Nanobody substitutions against a bacterial UPF0033 domain-containing protein

The surface this nanobody covers on its target, a bacterial UPF0033 domain-containing protein, includes a strand and a neighboring helix. The strand offers backbone groups for hydrogen bonding, and side chains from both form a largely hydrophobic patch. Every structure and binding outcome described here is computed rather than measured.

Target sequence: MSETNDQKNILPDAEIDLGEMGCGDLIIALMKALKLLKDGQVMKVRSLDSGAQADIPSWCRMRGHVFLAGPCGENNEYYYIKKGGCT

Starting nanobody: ELQLVESGGGLVQAGGSLTVSCAASGFTIGDNDMGWSRQAPGKERELVAAISRGGSITYADTVKGRFTISRDNAKNTLYLQMNSLKPEDTAMYYCAKYEAIGRALIAYWGQGTQVTVSG

This is the structural model for those sequences.
């Protein structure tokens, strides 16, 4: 379980709200959003998709990004990703 | 490369005024939706003010009438003039660049400038 953002030492460089966006669309949006970041920068992602809890960490492993935390927040809707180098 | 650098924060007495600035590089602020958000200790980051590329301006109800967002396209700089400051305005203030990716909105943040209102 991730912690709240109140003490938070995870300061995102970017935030994206994907809402209920599912599977393929979710992953495409993350790819596009991370492309704009430098390696090592952090993205905070909001997702209401029930599959995101599994899909986001798996995608990070596949693409060489670092899954930092999530789900967290009041409704388990937030995820934190650190951009890794391209593979 | 996108960079947002906030400045102008500090300690100010309640009822006072302060202007914070955001110098942007790597993009043109006039071609983008821009804004200011703030995060107080223990709270979520909240929108304070936004200005669209077309010049439309939005304020949070809590600052309406007291704060003014503006931009100087020649200097590529975004401003927030804060008047009638209250202790509740104490927060780290962040400049934001907004971008749409499909139907999703992404916000890119600067590192922030601290505003502390005493009294």
């Amino acid at each position: 379980m991730s912690e709240t953002n109140d003490q938070k030492n995870i300061l995102p460089d970017a935030e994206i709200d994907l809402g209920e966006m599912g599977c393929g669309d979710l992953i495409i949006a993350l790819m596009k959003a991370l492309k704009l970041l430098k390696d090592g920068q952090v993205m905070k992602v909001r997702s209401l998709d029930s599959g995101a809890q599994a899909d986001i960490p798996s995608w990070c492993r596949m693409r060489g990004h670092v899954f930092l935390a999530g789900p967290c927040g009041e409704n388990n809707e937030y995820y934190y990703i650190k951009k890794g180098g391209c593979t | 490369e996108l960079q947002l650098v906030e400045s102008g924060g500090g300690l100010v007495q309640a009822g006072g005024s302060l202007t914070v600035s955001c110098a942007a590089s790597g993009f043109t602020i006039g071609d983008n939706d821009m804004g200011w958000s703030r995060q107080a200790p223990g709270k979520e980051r909240e929108l304070v003010a936004a200005i669209s590329r077309g010049g439309s301006i939005t304020y949070a109800d809590t600052v309406k009438g007291r704060f003014t967002i503006s931009r100087d396209n020649a200097k590529n700089t975004l401003y927030l003039q804060m008047n009638s400051l209250k202790p509740e305005d104490t927060a780290m203030y962040y400049c934001a660049k907004y971008e749409a990716i499909g139907r999703a909105l992404i916000a890119y943040w600067g590192q922030g400038t601290q505003v502390t209102v005493s009294g």

Numbering runs sequentially along each chain, not by an antibody scheme. At the start, the binder's CDR3 loop makes most of the contacts. Its I101 rests on target K32 and A33, A104 on target I16 and L18, I106 on target I16, A33 and M43, and Y108 on target A14, L36 and L37. Binder L105, A107 and framework W109 form backbone hydrogen bonds with target D17, E15 and D13, respectively. W109 also lies against target D13 and A14, and framework E1 meets target K38. Each mutant is built on and compared with the working design, the best one so far.

Does E99->R + Y108->W improve complementarity with the target? No, predicted binding is about the same. In CDR3, arginine 99 leans on target L36, which the glutamate only grazes. Tryptophan 108 keeps the tyrosine's contacts with target A14 and L36 but loses L37. Binder L105 also loses its bond to target D17, and binder W109 its packing against target D13 and A14. Gains and losses may offset each other, and neither substitution is kept.

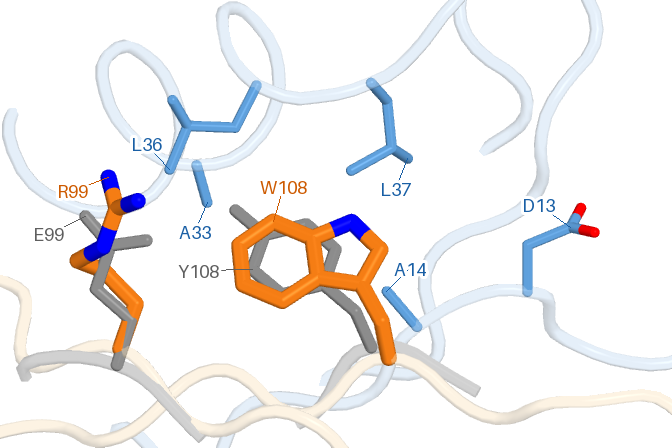
E99->R + Y108->W beside target D13, A14, A33, L36 and L37, with old side chains in gray, new ones in orange and target residues in blue. In every panel, a dashed line is a polar contact in that particular model; some don't hold up in repeat predictions, and the text doesn't count them.

What does Y108->S do to affinity for the target? It reduces predicted affinity. The tyrosine ring spans target A14, L36 and L37, a nonpolar surface that a small, polar serine probably cannot cover. The mutant has no reliably modelled position on the target, so its new contacts are unknown. Y108 stays.

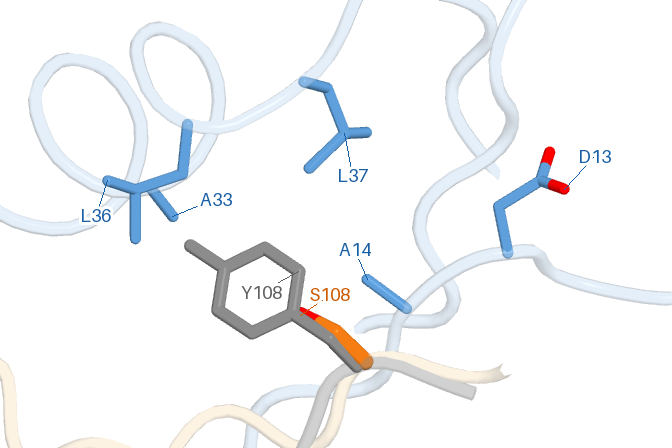
Y108->S with target D13, A14, A33, L36 and L37.

How does E99->V affect binding? It leaves predicted binding essentially unchanged. The glutamate only brushes target L36, and valine makes no consistent contact, so the negative charge seems to contribute little. The backbone bond from binder L105 to target D17 disappears again, at no evident cost. The working design retains E99.

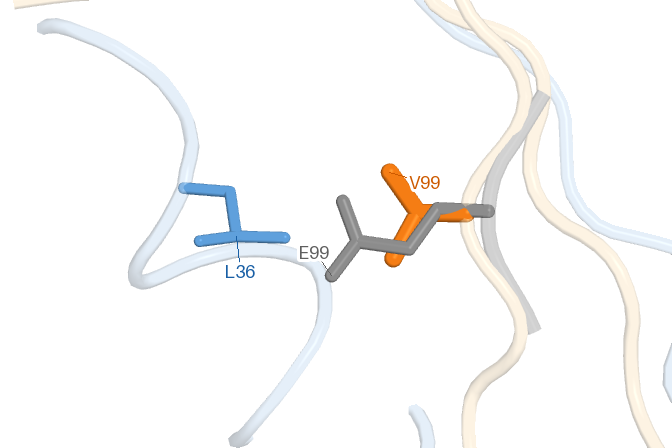
E99->V near target L36.

Is the I106->V + Y108->D mutant expected to keep, gain or lose binding? It is expected to lose binding. Valine shortens the CDR3 side chain that sits on target I16, A33 and M43, while aspartate replaces the ring over target A14, L36 and L37 with a charge. Either could weaken hydrophobic packing, but their effects cannot be separated, and no dependable bound structure emerges. Both are dropped.

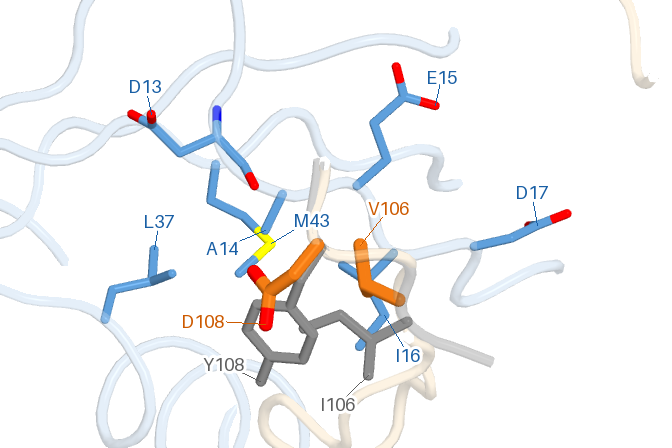
I106->V + Y108->D laid onto the earlier design's pose, with target residues including A14, I16, L37 and M43.

Is it true that A104->W + Y108->F would impair recognition of the target? Not true; modelled recognition holds about steady. Tryptophan 104 keeps the alanine's contacts with target I16 and L18 and extends to M21 and A29. Phenylalanine 108 covers target A14, L36 and L37 just as tyrosine does, suggesting that the ring suffices for that packing. Binder L105 loses its bond to target D17. The wider contact brings no net benefit, and the pair is not carried forward.

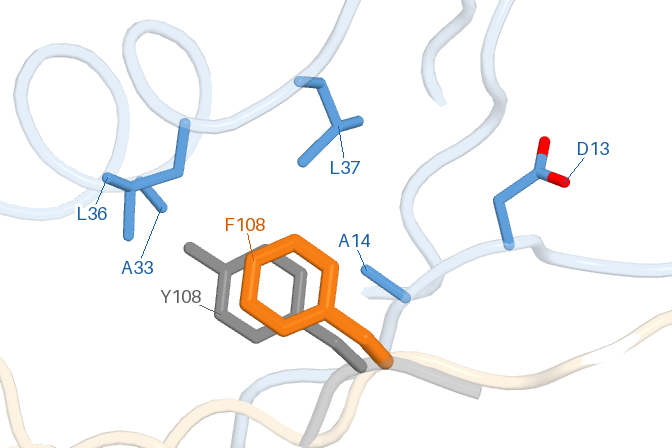
Y108->F with target D13, A14, A33, L36 and L37.

Could R53->S + A104->G cost the binder some of its grip? Yes, the predicted grip loosens. R53, in CDR2, has no stable contact with the target, whereas A104 touches target I16 and L18. Glycine removes the methyl group and makes the backbone more flexible, which could unsettle CDR3. This remains an inference, since two residues change together and the mutant's placement is uncertain. Neither substitution is adopted.

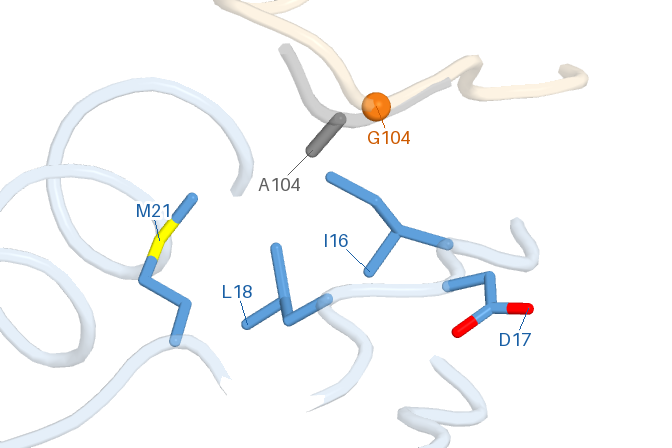
A104->G with target I16, D17, L18 and M21.

Does A104->Y improve the fit at the interface? No, computed binding worsens. Alanine fits against target I16 and L18, while the tyrosine mutant settles into no convincing arrangement. Bulk alone is a poor explanation, because the larger tryptophan is tolerated alongside Y108->F. Tyrosine's shape or polar hydroxyl may suit this nonpolar spot less well. A104 stays.

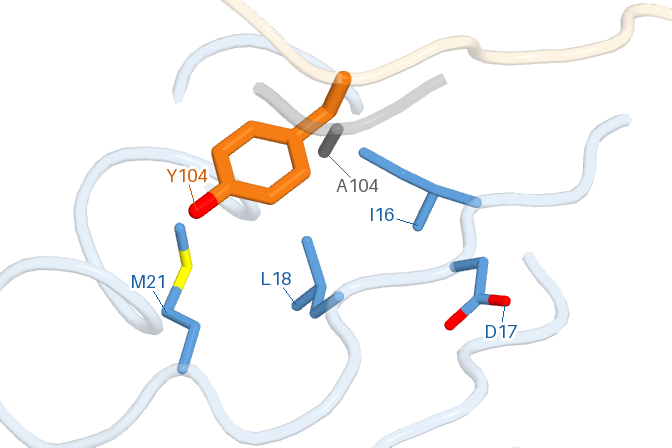
A104->Y with target I16, D17, L18 and M21.

What does L105->W do to affinity? It leaves predicted affinity about where it is. This CDR3 leucine engages target D17 through its backbone, and tryptophan trades that hydrogen bond for glancing contact with target E15, I16 and D17. The large ring apparently finds little to rest on. The substitution is not kept.

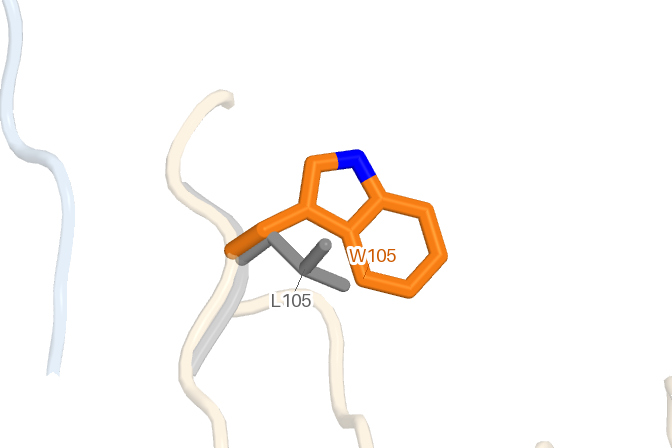
L105->W, with no target residue near enough to be drawn.

What effect does A104->E have on binding? It is predicted to impair binding. A charged carboxylate replaces the methyl group beside target I16 and L18, where shedding water would be costly, and nearby target D17 might repel it. These reasons are tentative, as the mutant cannot be placed reliably on the target. Alanine is retained.

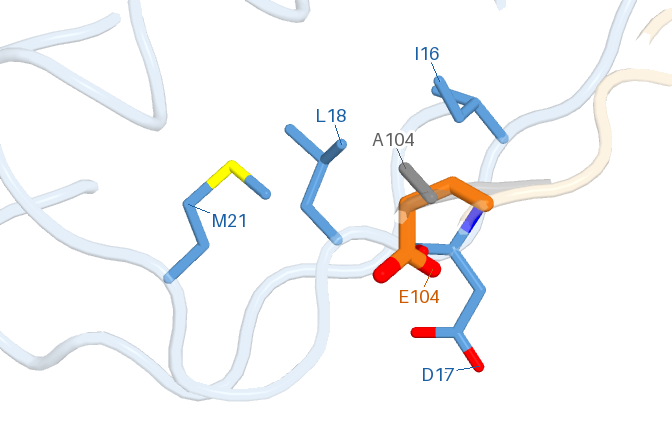
A104->E with target I16, D17, L18 and M21.

Should the R53->S + L105->Y mutant keep, gain or lose binding? It is expected to gain binding. Neither arginine nor serine at CDR2 position 53 makes lasting contact with the target. Tyrosine 105 gives up the leucine's backbone bond to target D17 and only skims target E15, I16 and D17. The contacts do not explain the improvement, and neither substitution can be credited alone. Both enter the working design.

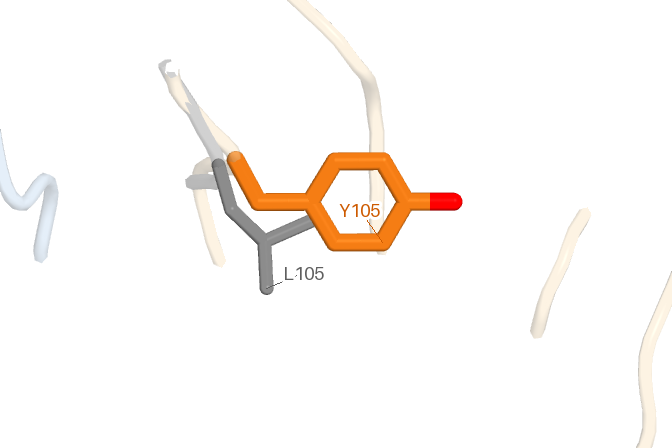
L105->Y, with no target residue close enough to be shown.

Is it true that E99->T would impair recognition? Not true; predicted recognition stays much the same. Threonine sits against target L36 more fully than glutamate does, but this added contact seems too modest to matter. The working design keeps E99.

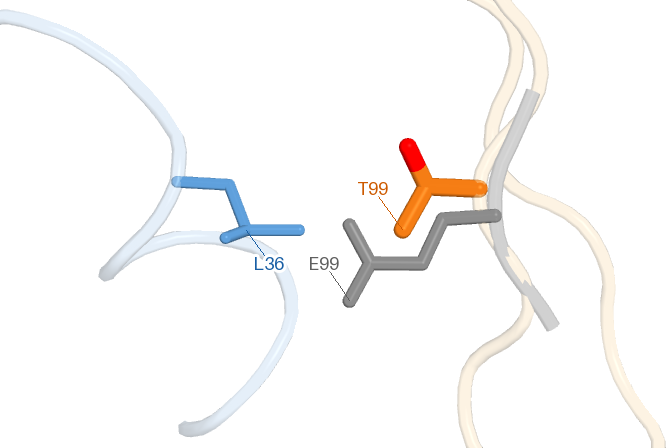
E99->T near target L36.

Could R103->F weaken the binder's hold on the target? Yes, the modelled hold loosens. At this CDR3 position, arginine and phenylalanine alike only graze target M21, so the ring gains no real packing in exchange for the lost charge. Elsewhere, binder E1 loses its contact with target K38. Arginine may offer a favorable charge near target D25, though no direct bond supports that idea. R103 stays.

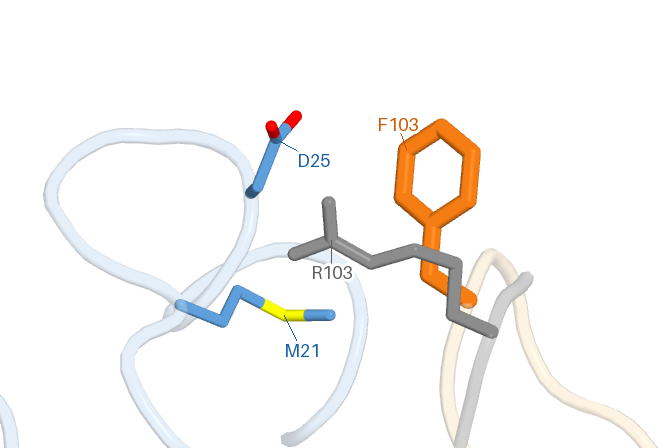
R103->F with target M21 and D25.

Does I106->L improve complementarity with the target? Yes, predicted binding improves greatly. In the working design, isoleucine touches target A14, I16, A33 and M43. Leucine keeps the first three and exchanges M43 for L36 on the helix. Its neighbors adjust too: binder I101 gains target I16, and binder Y108 leaves target A14 and L36 to lie against target Q41 and hydrogen-bond with it. Leucine is the same size as isoleucine but branches farther from the backbone, so its shape probably seats the loop better between strand and helix. L106 joins the working design.

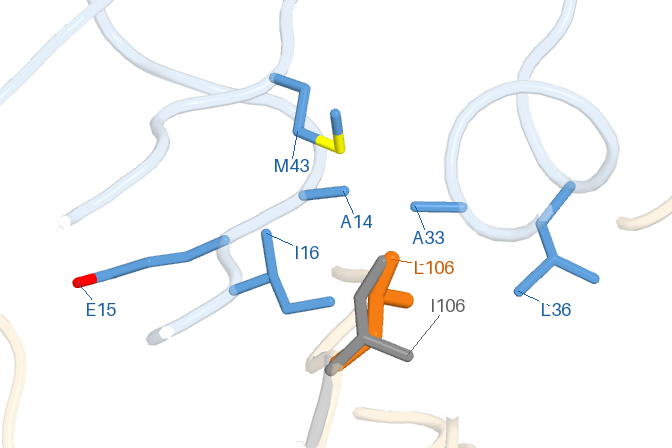
I106->L among target A14, E15, I16, A33, L36 and M43.

What does E99->Y do to affinity? It raises predicted affinity. Glutamate 99 now rests on target L36, and tyrosine keeps that contact with an aromatic ring, plausibly a better partner for leucine than a carboxylate. A salt bridge also appears between the binder's framework E44 and target K44. The arginine, valine and threonine mutants show no such gain, but they lack L106, so the benefit may depend on both the ring and its setting. Y99 is carried forward.

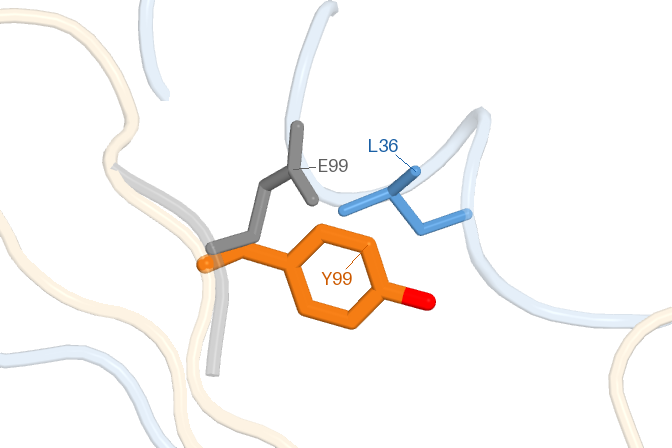
E99->Y near target L36.

How does L106->Y affect binding? It severely impairs predicted binding. Tyrosine keeps the leucine's contacts with target A14, I16, A33 and L36, adds M43, and hydrogen-bonds to the backbone of A33. Binder I101 gains target A33, binder A104 gains target L18, and binder Y105 forms the backbone bond to target D17, while the salt bridge to target K44 is lost. More contacts need not mean a better fit: the large, polar-tipped ring may crowd this hydrophobic site and shift the binder. L106 stays.

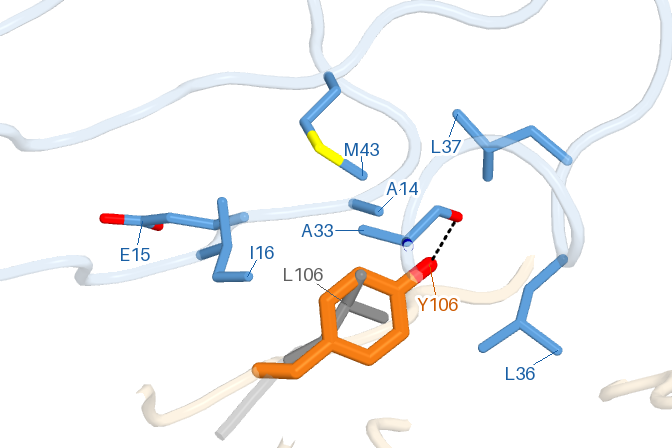
L106->Y among target residues including A14, I16, A33, L36 and M43.

Is the I101->F mutant likely to keep, gain or lose binding? It is predicted to lose binding. This CDR3 isoleucine lies on target I16, A29 and K32, and phenylalanine exchanges A29 for A33. Binder Y105 gains the backbone bond to target D17 and binder L106 reaches target M43, but binder E44 again loses its salt bridge to target K44. The resemblance to L106->Y suggests that extra bulk against the helix shifts the binder unfavorably. I101 is retained.

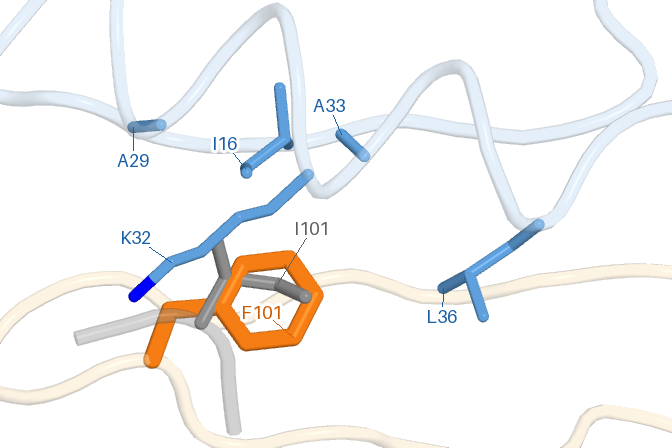
I101->F with target I16, A29, K32, A33 and L36.

The best design overall carries R53->S + E99->Y + L105->Y + I106->L. Its predicted binding is far better than that of the starting nanobody, and its interface is modelled with moderate confidence.

Final nanobody: ELQLVESGGGLVQAGGSLTVSCAASGFTIGDNDMGWSRQAPGKERELVAAISSGGSITYADTVKGRFTISRDNAKNTLYLQMNSLKPEDTAMYYCAKYYAIGRAYLAYWGQGTQVTVSG

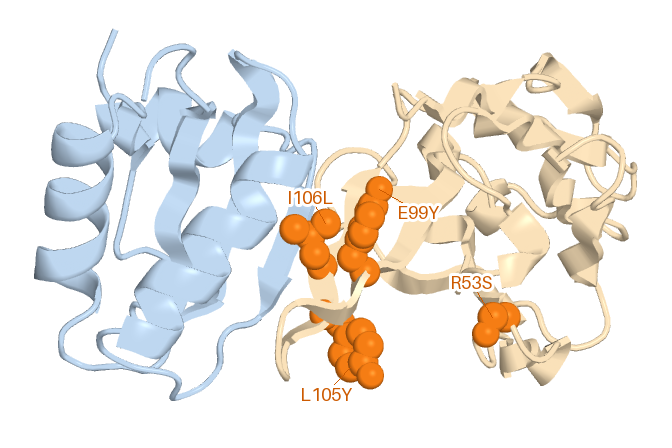
The whole final complex, with the target in pale blue, the binder in pale orange and the side chains that differ from the start as orange spheres.

The predictions favor a binder whose CDR3 lays well-fitted hydrophobic side chains between the target's strand and helix. Leucine is preferred at binder position 106, against target A14, I16, A33 and L36, with isoleucine at 101 against target I16, A29 and K32. Alanine suffices at 104, beside target I16. Tyrosine is favored at 99, over target L36, and an aromatic ring at 108, where tyrosine meets target L37 and hydrogen-bonds to target Q41. Binder S53 and Y105 are favored as a pair, for unclear reasons.

Around this core, binder A107 and W109 pair with the backbone of target E15 and D13, and binder R45 bonds to the backbone of target P12. Binder E1 and E44 form salt bridges with target K38 and K44, whereas the backbone bond to target D17 appears dispensable. In the binder, the predictions disfavor tyrosine at 106 most strongly, and also phenylalanine at 101 or 103, glutamate or tyrosine at 104, and serine at 108. Glycine at 104, valine at 106 and aspartate at 108 are suspect as well, though each appears only alongside another substitution.